Side-chain edits in a minibinder for a PARP domain protein

The target is a PARP catalytic domain-containing protein from Clupeocephala, possibly a single domain of it: MSLVHSNVVLQALSTFTGATVKYLTEETKDDNKLNIFNFLPTTFVTKQALDETDSLRCFCDELFVDIDKFLDPKFDFDYTDLKDDSICKRGNEPYTRPCGWKRIAIKVLDKYPDGNAWLGTDGWRSYSVDGEWPVSYHGTGMNSAKAIIESHYIPGPGQVYGRGIYSTYDIKEATRYTRNVTCEETGKIYDVLLQNRINPKMRKVCARQEYWLIEIPAGTPPDKEREIVEMSIRPYGILFKEV

The starting design is a 68-residue minibinder: MREALLAFIDRFRASQGGRLSSAQLMMLRAMSWAQDEELRYRANGGKESEAARRRREEYERRARPDDD

The two are predicted to dock like this:
Amino acid sequence: MSLVHSNVVLQALSTFTGATVKYLTEETKDDNKLNIFNFLPTTFVTKQALDETDSLRCFCDELFVDIDKFLDPKFDFDYTDLKDDSICKRGNEPYTRPCGWKRIAIKVLDKYPDGNAWLGTDGWRSYSVDGEWPVSYHGTGMNSAKAIIESHYIPGPGQVYGRGIYSTYDIKEATRYTRNVTCEETGKIYDVLLQNRINPKMRKVCARQEYWLIEIPAGTPPDKEREIVEMSIRPYGILFKEV
Amino acid sequence: MREALLAFIDRFRASQGGRLSSAQLMMLRAMSWAQDEELRYRANGGKESEAARRRREEYERRARPDDD
């Protein structure tokens, strides 16, 4: 049973991907017009359109997702009724559960080449082991050092903010960077965040200690950019808080 | 298979003006692994492998931790 309406999940995915995300259904899979580059079933597919001159154009503004292959409901978690934080550790850093939020979990077990230890023992998220990664949160507004500087004071001459992926272990700080999504069927409005594990061997601590950076220098080739992300920061939950 | 995934990411990047946001980078990688799973499934004649079945059955038996 999903903790939120599936259309809200699609809108959160649309916010994070910058595309319009829709269900990939069996009817959609049979539509030969969706993507001539989709020669294999995927979790996400693109759309191609013909113009009136019979020229083919490829537009990646729509993505179709197979929710059953992307989400892992066993690890969904309803934190809305938690009033007292439990303080524990994940990857040798303090972890406080995201009280007040609902998590829709992403299917991540056995999906990365280095196994599951980044999620804790056997990937079960219950206690720290060698190789476990700390937890961090990311809002859609955390796209650059400039966005973080504009959101609050960052002290000290000589502090250098790099190019890359910013996140924070402090969920309250992450909420400064959220954008709302609206469930079109209910009218309910949600803040959304990504919940991640981040590699402590690749993470850099920013001038404010609660902010972490995975550096991706300008000019990094796309294949290297993907490798850096895969080995450094991994979303495993989408957090929803009704506002 | 991997080459097709990289081509998809490159075409998506082009459709976004040549740059991806942090959220896009993280989400597109998370989204792409299911393609590999579907390819393995089809390579196995549209059937779950014995190893995959055992992992799923143990996964379904094991209770989720309350302190997650």
């Amino acid at each position: 049973m999903s903790l939120v309406h599936s259309n809200v999940v699609l809108q959160a995915l649309s916010t994070f991907t910058g595309a319009t995300v829709k269900y990939l259904t069996e009817e959609t899979k049979d539509d030969n017009k969706l993507n001539i580059f989709n020669f294999l079933p995927t979790t996400f597919v693109t759309k191609q359109a013909l113009d009136e001159t019979d020229s083919l154009r490829c537009f990646c503004d729509e993505l179709f997702v197979d929710i059953d292959k992307f989400l892992d409901p066993k690890f969904d978690f309803d934190y809305t009724d938690l009033k007292d934080d439990s303080i524990c550790k994940r990857g040798n850093e303090p972890y406080t559960r995201p009280c007040g939020w609902k998590r829709i979990a992403i299917k991540v077990l056995d999906k990365y080449p280095d196994g599951n230890a980044w999620l804790g023992t056997d990937g079960w998220r219950s206690y720290s082991v060698d190789g476990e990664w700390p937890v961090s949160y990311h809002g859609t507004g955390m796209n650059s050092a400039k966005a973080i500087i504009e959101s609050h004071y960052i002290p000290g001459p000589g502090q250098v903010y790099g190019r890359g992926i910013y996140s924070t272990y402090d969920i309250k700080e992450a909420t400064r960077y959220t954008r709302n999504v609206t469930c079109e069927e209910t009218g309910k409005i949600y803040d959304v965040l990504l919940q991640n594990r981040i590699n402590p061997k690749m993470r850099k601590v920013c001038a404010r200690q609660e902010y972490w950076l995975i550096e991706i220098p300008a000019g990094t080739p796309p294949d290297k950019e993907r490798e850096i992300v895969e080995m450094s920061i991994r979303p495993y939950g989408i957090l929803f808080k009704e506002v | 298979m991997r080459e097709a995934l990289l081509a998809f990411i490159d075409r998506f990047r082009a459709s976004q003006g040549g740059r991806l946001s942090s959220a896009q980078l993280m989400m597109l990688r998370a989204m792409s692994w299911a393609q590999d799973e579907e390819l393995r499934y089809r390579a196995n004649g549209g059937k779950e492998s014995e190893a995959a079945r055992r992992r799923r059955e143990e996964y379904e038996r094991r209770a989720r931790p309350d302190d997650d």

The binder has three helices and a short tail. Its second helix lies across a largely hydrophobic target surface that includes Phe16, Phe70, Ile165 and Val229, bordered by charged residues such as Lys111, Glu225 and Arg226. The other helices add contacts, and the tail reaches target loops around Phe77 and Trp124. All structures and binding outcomes here come from computation, not measurement. Each variant is compared with the running best, initially the starting design.

1. A23V with R62K is expected to hurt binding. Binder Ala23, in helix 2, only grazes target Phe16, His138 and Asn143, while Arg62, in helix 3, forms a salt bridge with target Asp122 and rests against Trp124. Valine may crowd its site, or lysine may replace arginine poorly, but the variant has no reliable modelled placement to check.

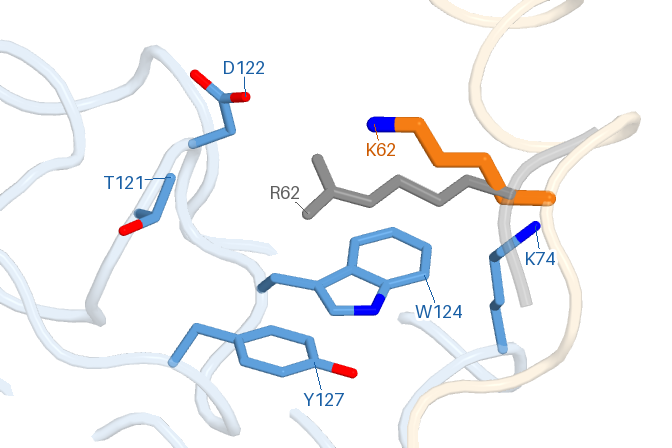
R62K near target Lys74, Asp122 and Trp124, with the old side chain gray, the new one orange and target residues blue. Here and below, any dashes link polar atoms that lie close in one sampled model; the text follows the consensus of the predictions, so the two can differ.

2. R40S with Y59R is predicted to diminish binding. Binder Arg40, in helix 2, has no consistent partner, whereas Tyr59, in helix 3, hydrogen-bonds to target Asp72 and lies against Lys74, Phe75 and Leu109. Losing that ring seems the likelier cause, though the new complex is too uncertain to inspect.

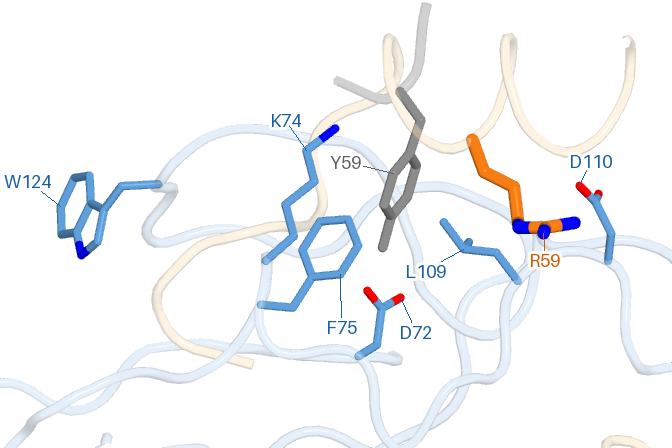
Y59R among target Asp72, Lys74, Phe75 and Leu109.

3. R11F and S15M, both in helix 1, leave predicted affinity about the same. The old side chains sit by target Cys60. The new phenylalanine reaches target Phe44 and Leu56, and the methionine meets target Arg57. These contacts bring no evident net benefit, so the starting design stays.

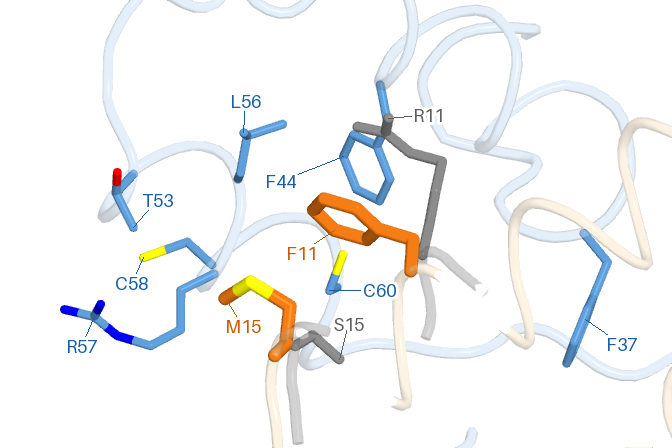
R11F and S15M near target Phe44, Leu56, Arg57 and Cys60.

4. W33A is expected to enhance affinity and becomes the running best. In helix 2, the tryptophan presses against target Lys69, Phe70, Lys107 and Lys111. Alanine touches target Tyr112 instead, and the binder shifts position. This lone edit earns the credit, perhaps because the bulky ring keeps the helix from settling well despite its contacts.

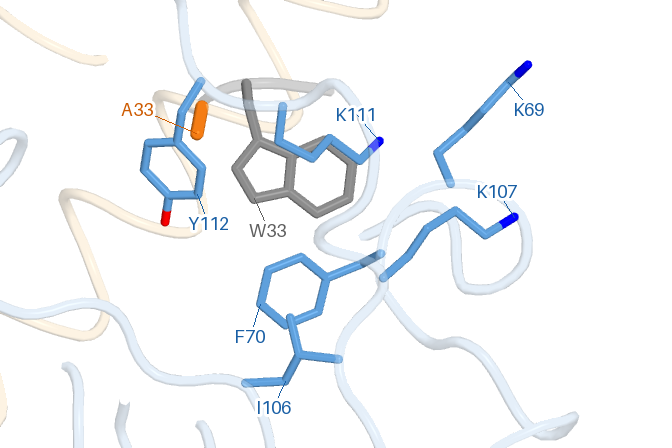
W33A beside target Lys69, Phe70, Lys107, Lys111 and Tyr112.

5. Combining F8N and D68Y is expected to reduce affinity. In helix 1, Phe8 lies against target Asp61 and Leu63, while asparagine meets target Leu40. At the tail's tip, tyrosine gives up a salt bridge to target Arg125 for packing against Phe75, Leu119 and Tyr236, among others. The lost helix 1 ring or charge pair may outweigh that gain.

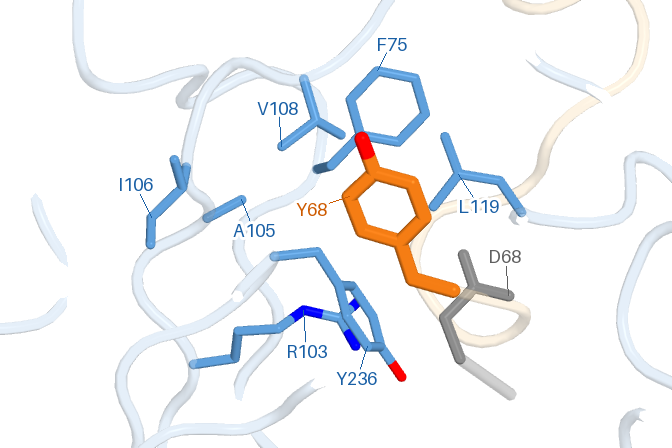
D68Y among target Phe75, Arg103, Leu119 and Tyr236.

6. S22H with D66V is predicted to diminish binding sharply. Binder Ser22, early in helix 2, hydrogen-bonds with target Asn143 and Gly164 and touches Ile165. The tail's Asp66 pairs with target Arg97. No dependable arrangement emerges for the variant; histidine may be too large, and valine cannot keep the salt bridge.

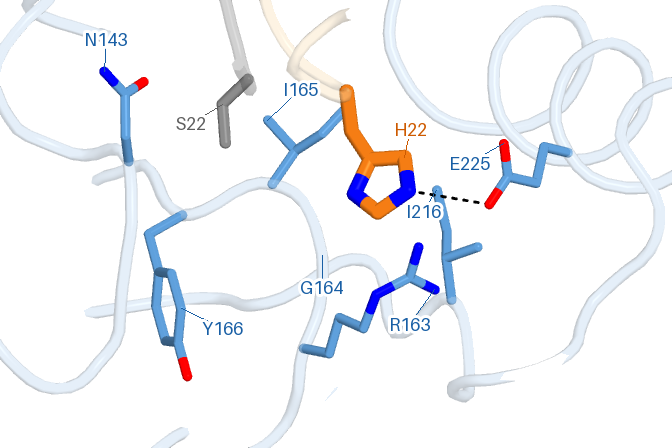
S22H near target Asn143, Gly164 and Ile165.

7. M27Y and E37H, both in helix 2, are expected to hurt binding greatly. Binder Met27 nestles among target Leu13, Phe16, Thr17 and Phe70, and binder Glu37 pairs with target Lys111. The variant cannot be placed with confidence. Plausibly, rigid tyrosine fits poorly where methionine can bend, while histidine removes a useful negative charge.

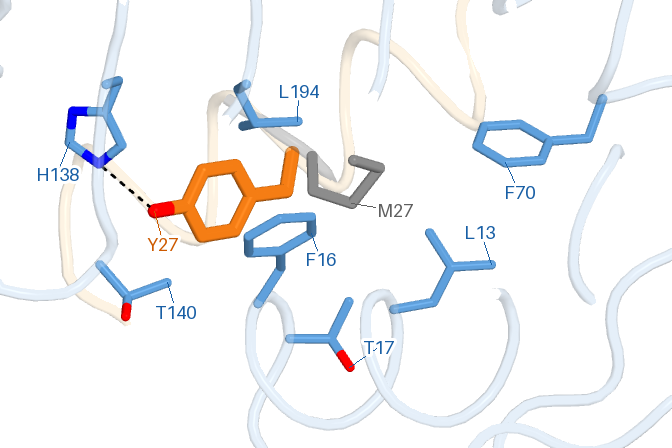
M27Y among target Leu13, Phe16, Thr17 and Phe70.

8. F12Q with Q35V is predicted to boost binding, and both edits carry forward. In helix 1, Phe12 rests on target Gly18, which glutamine only brushes. In helix 2, Gln35 hardly reaches the target, while valine meets target Phe39. Binder Leu25 and Ala34 also gain hydrophobic contacts. Better seating of helix 2 could explain the result, though neither edit is isolated.

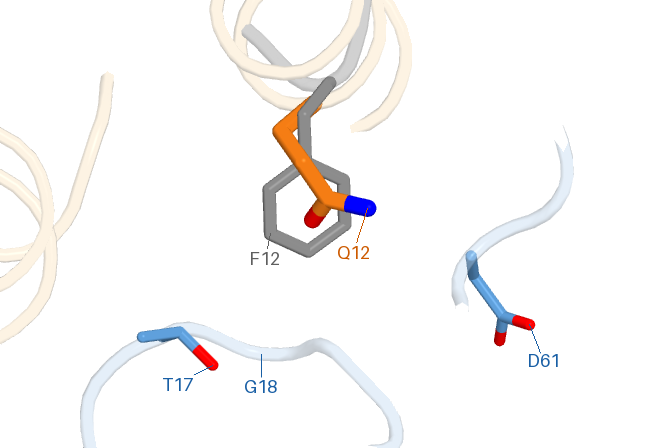
F12Q beside target Thr17, Gly18 and Asp61.

9. R11K and M27L together are expected to reduce affinity. Lysine loses the hydrogen bond from binder Arg11 to the backbone of target Cys60. Leucine keeps target Phe16 but trades Leu13, Thr17 and Phe70 for Leu194 and Pro235, and binder Gln24 loses a backbone hydrogen bond. Shape may matter here as much as hydrophobicity, since leucine branches where methionine does not.

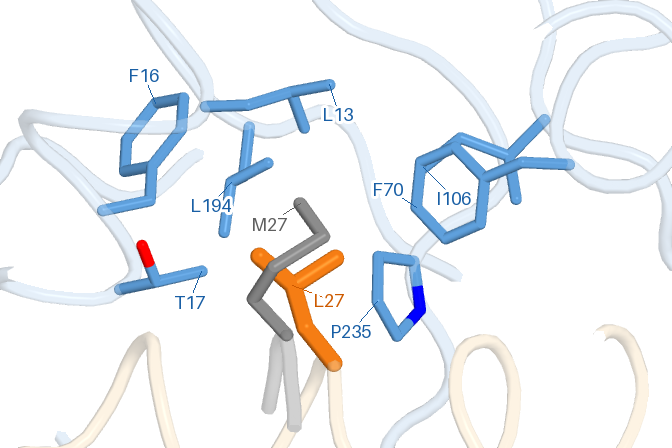
M27L near target Phe16, Phe70, Leu194 and Pro235.

10. With L25E and E38L in helix 2, predicted binding hardly changes, and neither edit is kept. The new glutamate retains leucine's contacts with target Ile165, Glu225 and Val229 and adds Ile216, but puts negative charge near Glu225. Binder position 38 swaps a salt bridge to target Lys69 for contact with Ile36. Gains and losses may cancel.

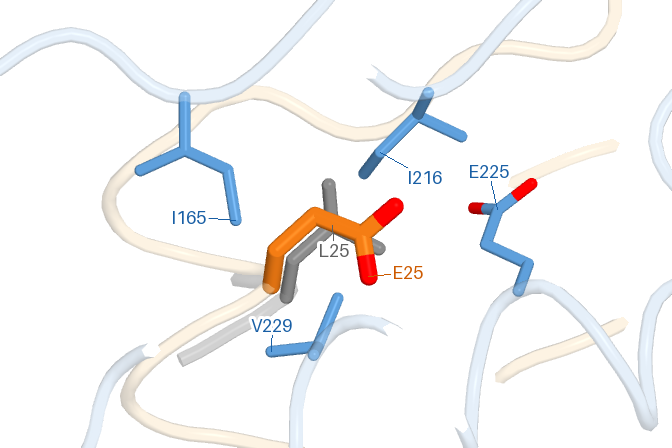
L25E among target Ile165, Ile216, Glu225 and Val229.

11. R13F plus D67N is expected to hurt binding. Arg13, in helix 1, leans on target Pro222 and forms a salt bridge with Glu225, whereas phenylalanine finds no stable partner. In the tail, asparagine keeps a backbone hydrogen bond to target Arg90 but loses touch with Arg125. The missing charge pair is a plausible cause.

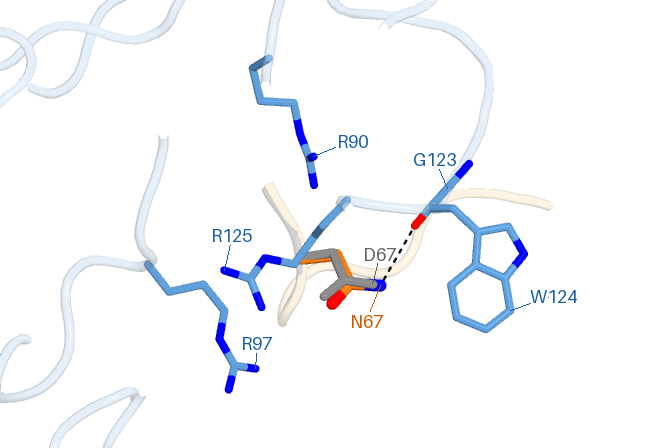
D67N near target Arg90, Arg97 and Arg125.

12. R29S with A63G is expected to help, giving a new running best. Arg29, in helix 2, contacts target Arg226, Val229 and Glu230, bringing positive charges together at Arg226. Serine touches only Val229, which may relieve repulsion and crowding. In the tail, glycine gives up alanine's contact with target Phe75, while binder Pro65 moves onto target Trp124. Either edit could contribute.

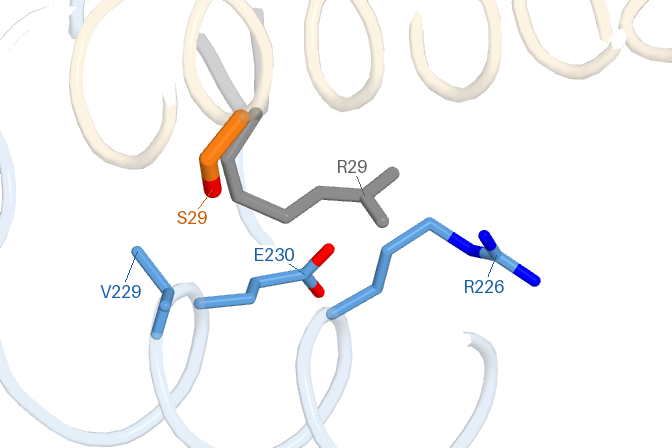
R29S beside target Arg226, Val229 and Glu230.

13. The neighboring edits Q12Y and R13W are predicted to diminish binding. Tyrosine preserves the hydrogen bond that binder Gln12 now makes to the backbone of target Gly18. Tryptophan still meets target Pro222, but offers Glu225 a hydrogen bond in place of a salt bridge. This suggests that the charge of binder Arg13 matters.

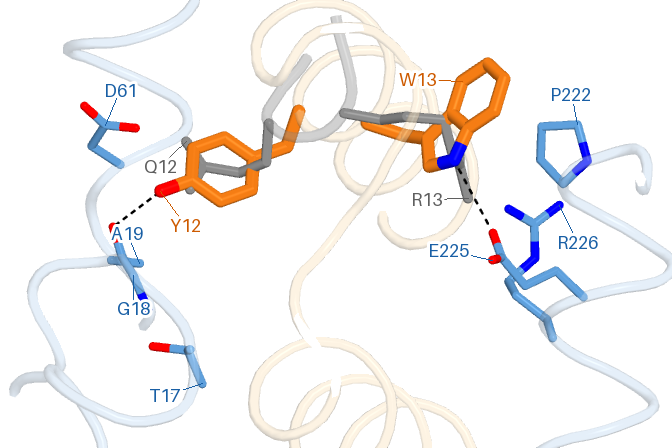
Q12Y and R13W near target Gly18, Pro222 and Glu225.

14. V35W with E37I is expected to reduce affinity. Binder Val35 now touches target Phe37, and tryptophan finds no additional partner. Isoleucine stays against target Lys111 but loses the glutamate's salt bridge to target Lys107. An acid probably suits this lysine-rich edge better, although the tryptophan's bulk could also be costly.

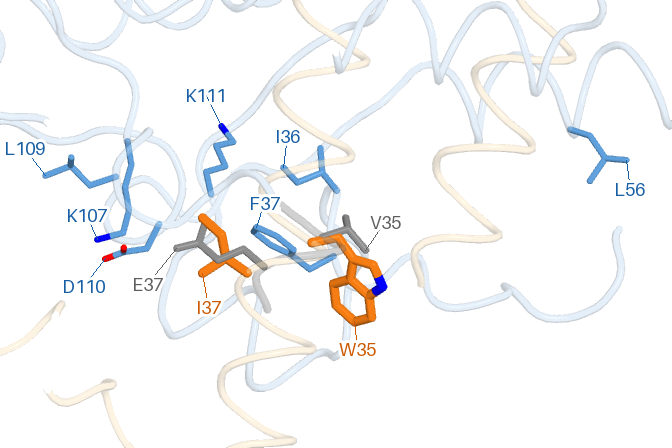
V35W and E37I near target Phe37, Lys107 and Lys111.

15. R13I and S29P are predicted to diminish binding by a wide margin. Isoleucine keeps contact with target Pro222 but cannot pair with Glu225. Proline touches target Glu230 instead of Val229, and binder Ser22 and Ala30 lose backbone hydrogen bonds to the target. Lacking a backbone amide hydrogen, proline may distort helix 2 and compound the lost salt bridge.

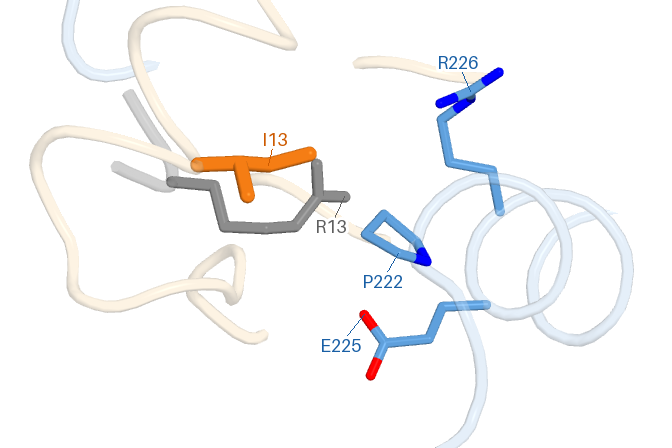
R13I beside target Pro222, Glu225 and Arg226.

16. Q12R alone is expected to leave affinity essentially unchanged, so glutamine stays. Arginine holds the same hydrogen bond to target Gly18 and adds a salt bridge with Asp61. The cost of ordering a long side chain and shedding water may offset the new attraction.

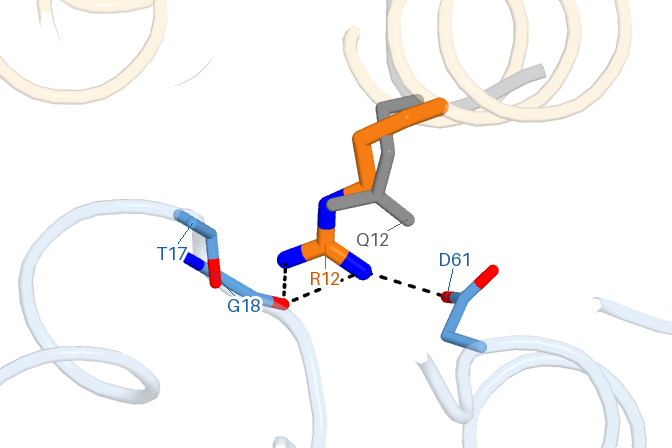
Q12R beside target Thr17, Gly18 and Asp61.

The best design overall is variant 12, which carries F12Q, R29S, W33A, Q35V and A63G. Its interface is modelled with confidence, and its predicted binding is far better than the starting design's.

Its sequence is: MREALLAFIDRQRASQGGRLSSAQLMMLSAMSAAVDEELRYRANGGKESEAARRRREEYERRGRPDDD

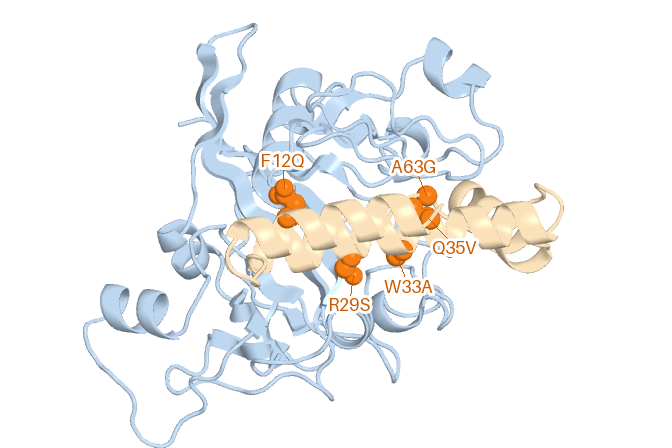
The whole final complex, with the target pale blue, the binder pale orange and side chains that differ from the start as orange spheres.

For this target, the predictions favor a binder built around helix 2. Its Leu25, Met26, Met27 and Met31 cover the hydrophobic surface, with flexible methionine apparently preferred at 27. Small side chains seem to suit positions 22, 29 and 33, most clearly alanine at 33, and valine is enough at 35. Around this core, the favored design pairs binder Arg13 with target Glu225, binder Glu37 with target Lys107, and the acidic tail with target Arg90 and Arg103. Binder Tyr59 and Arg62 rest on target Trp124, while binder position 12 accepts glutamine or arginine.

The predictions argue against tryptophan at binder position 33, arginine or proline at 29, tyrosine or leucine at 27, and hydrophobic replacements for the charges at 13 and 37 or in the tail. Apart from the preference for alanine over tryptophan at 33, these warnings are inferred from paired edits.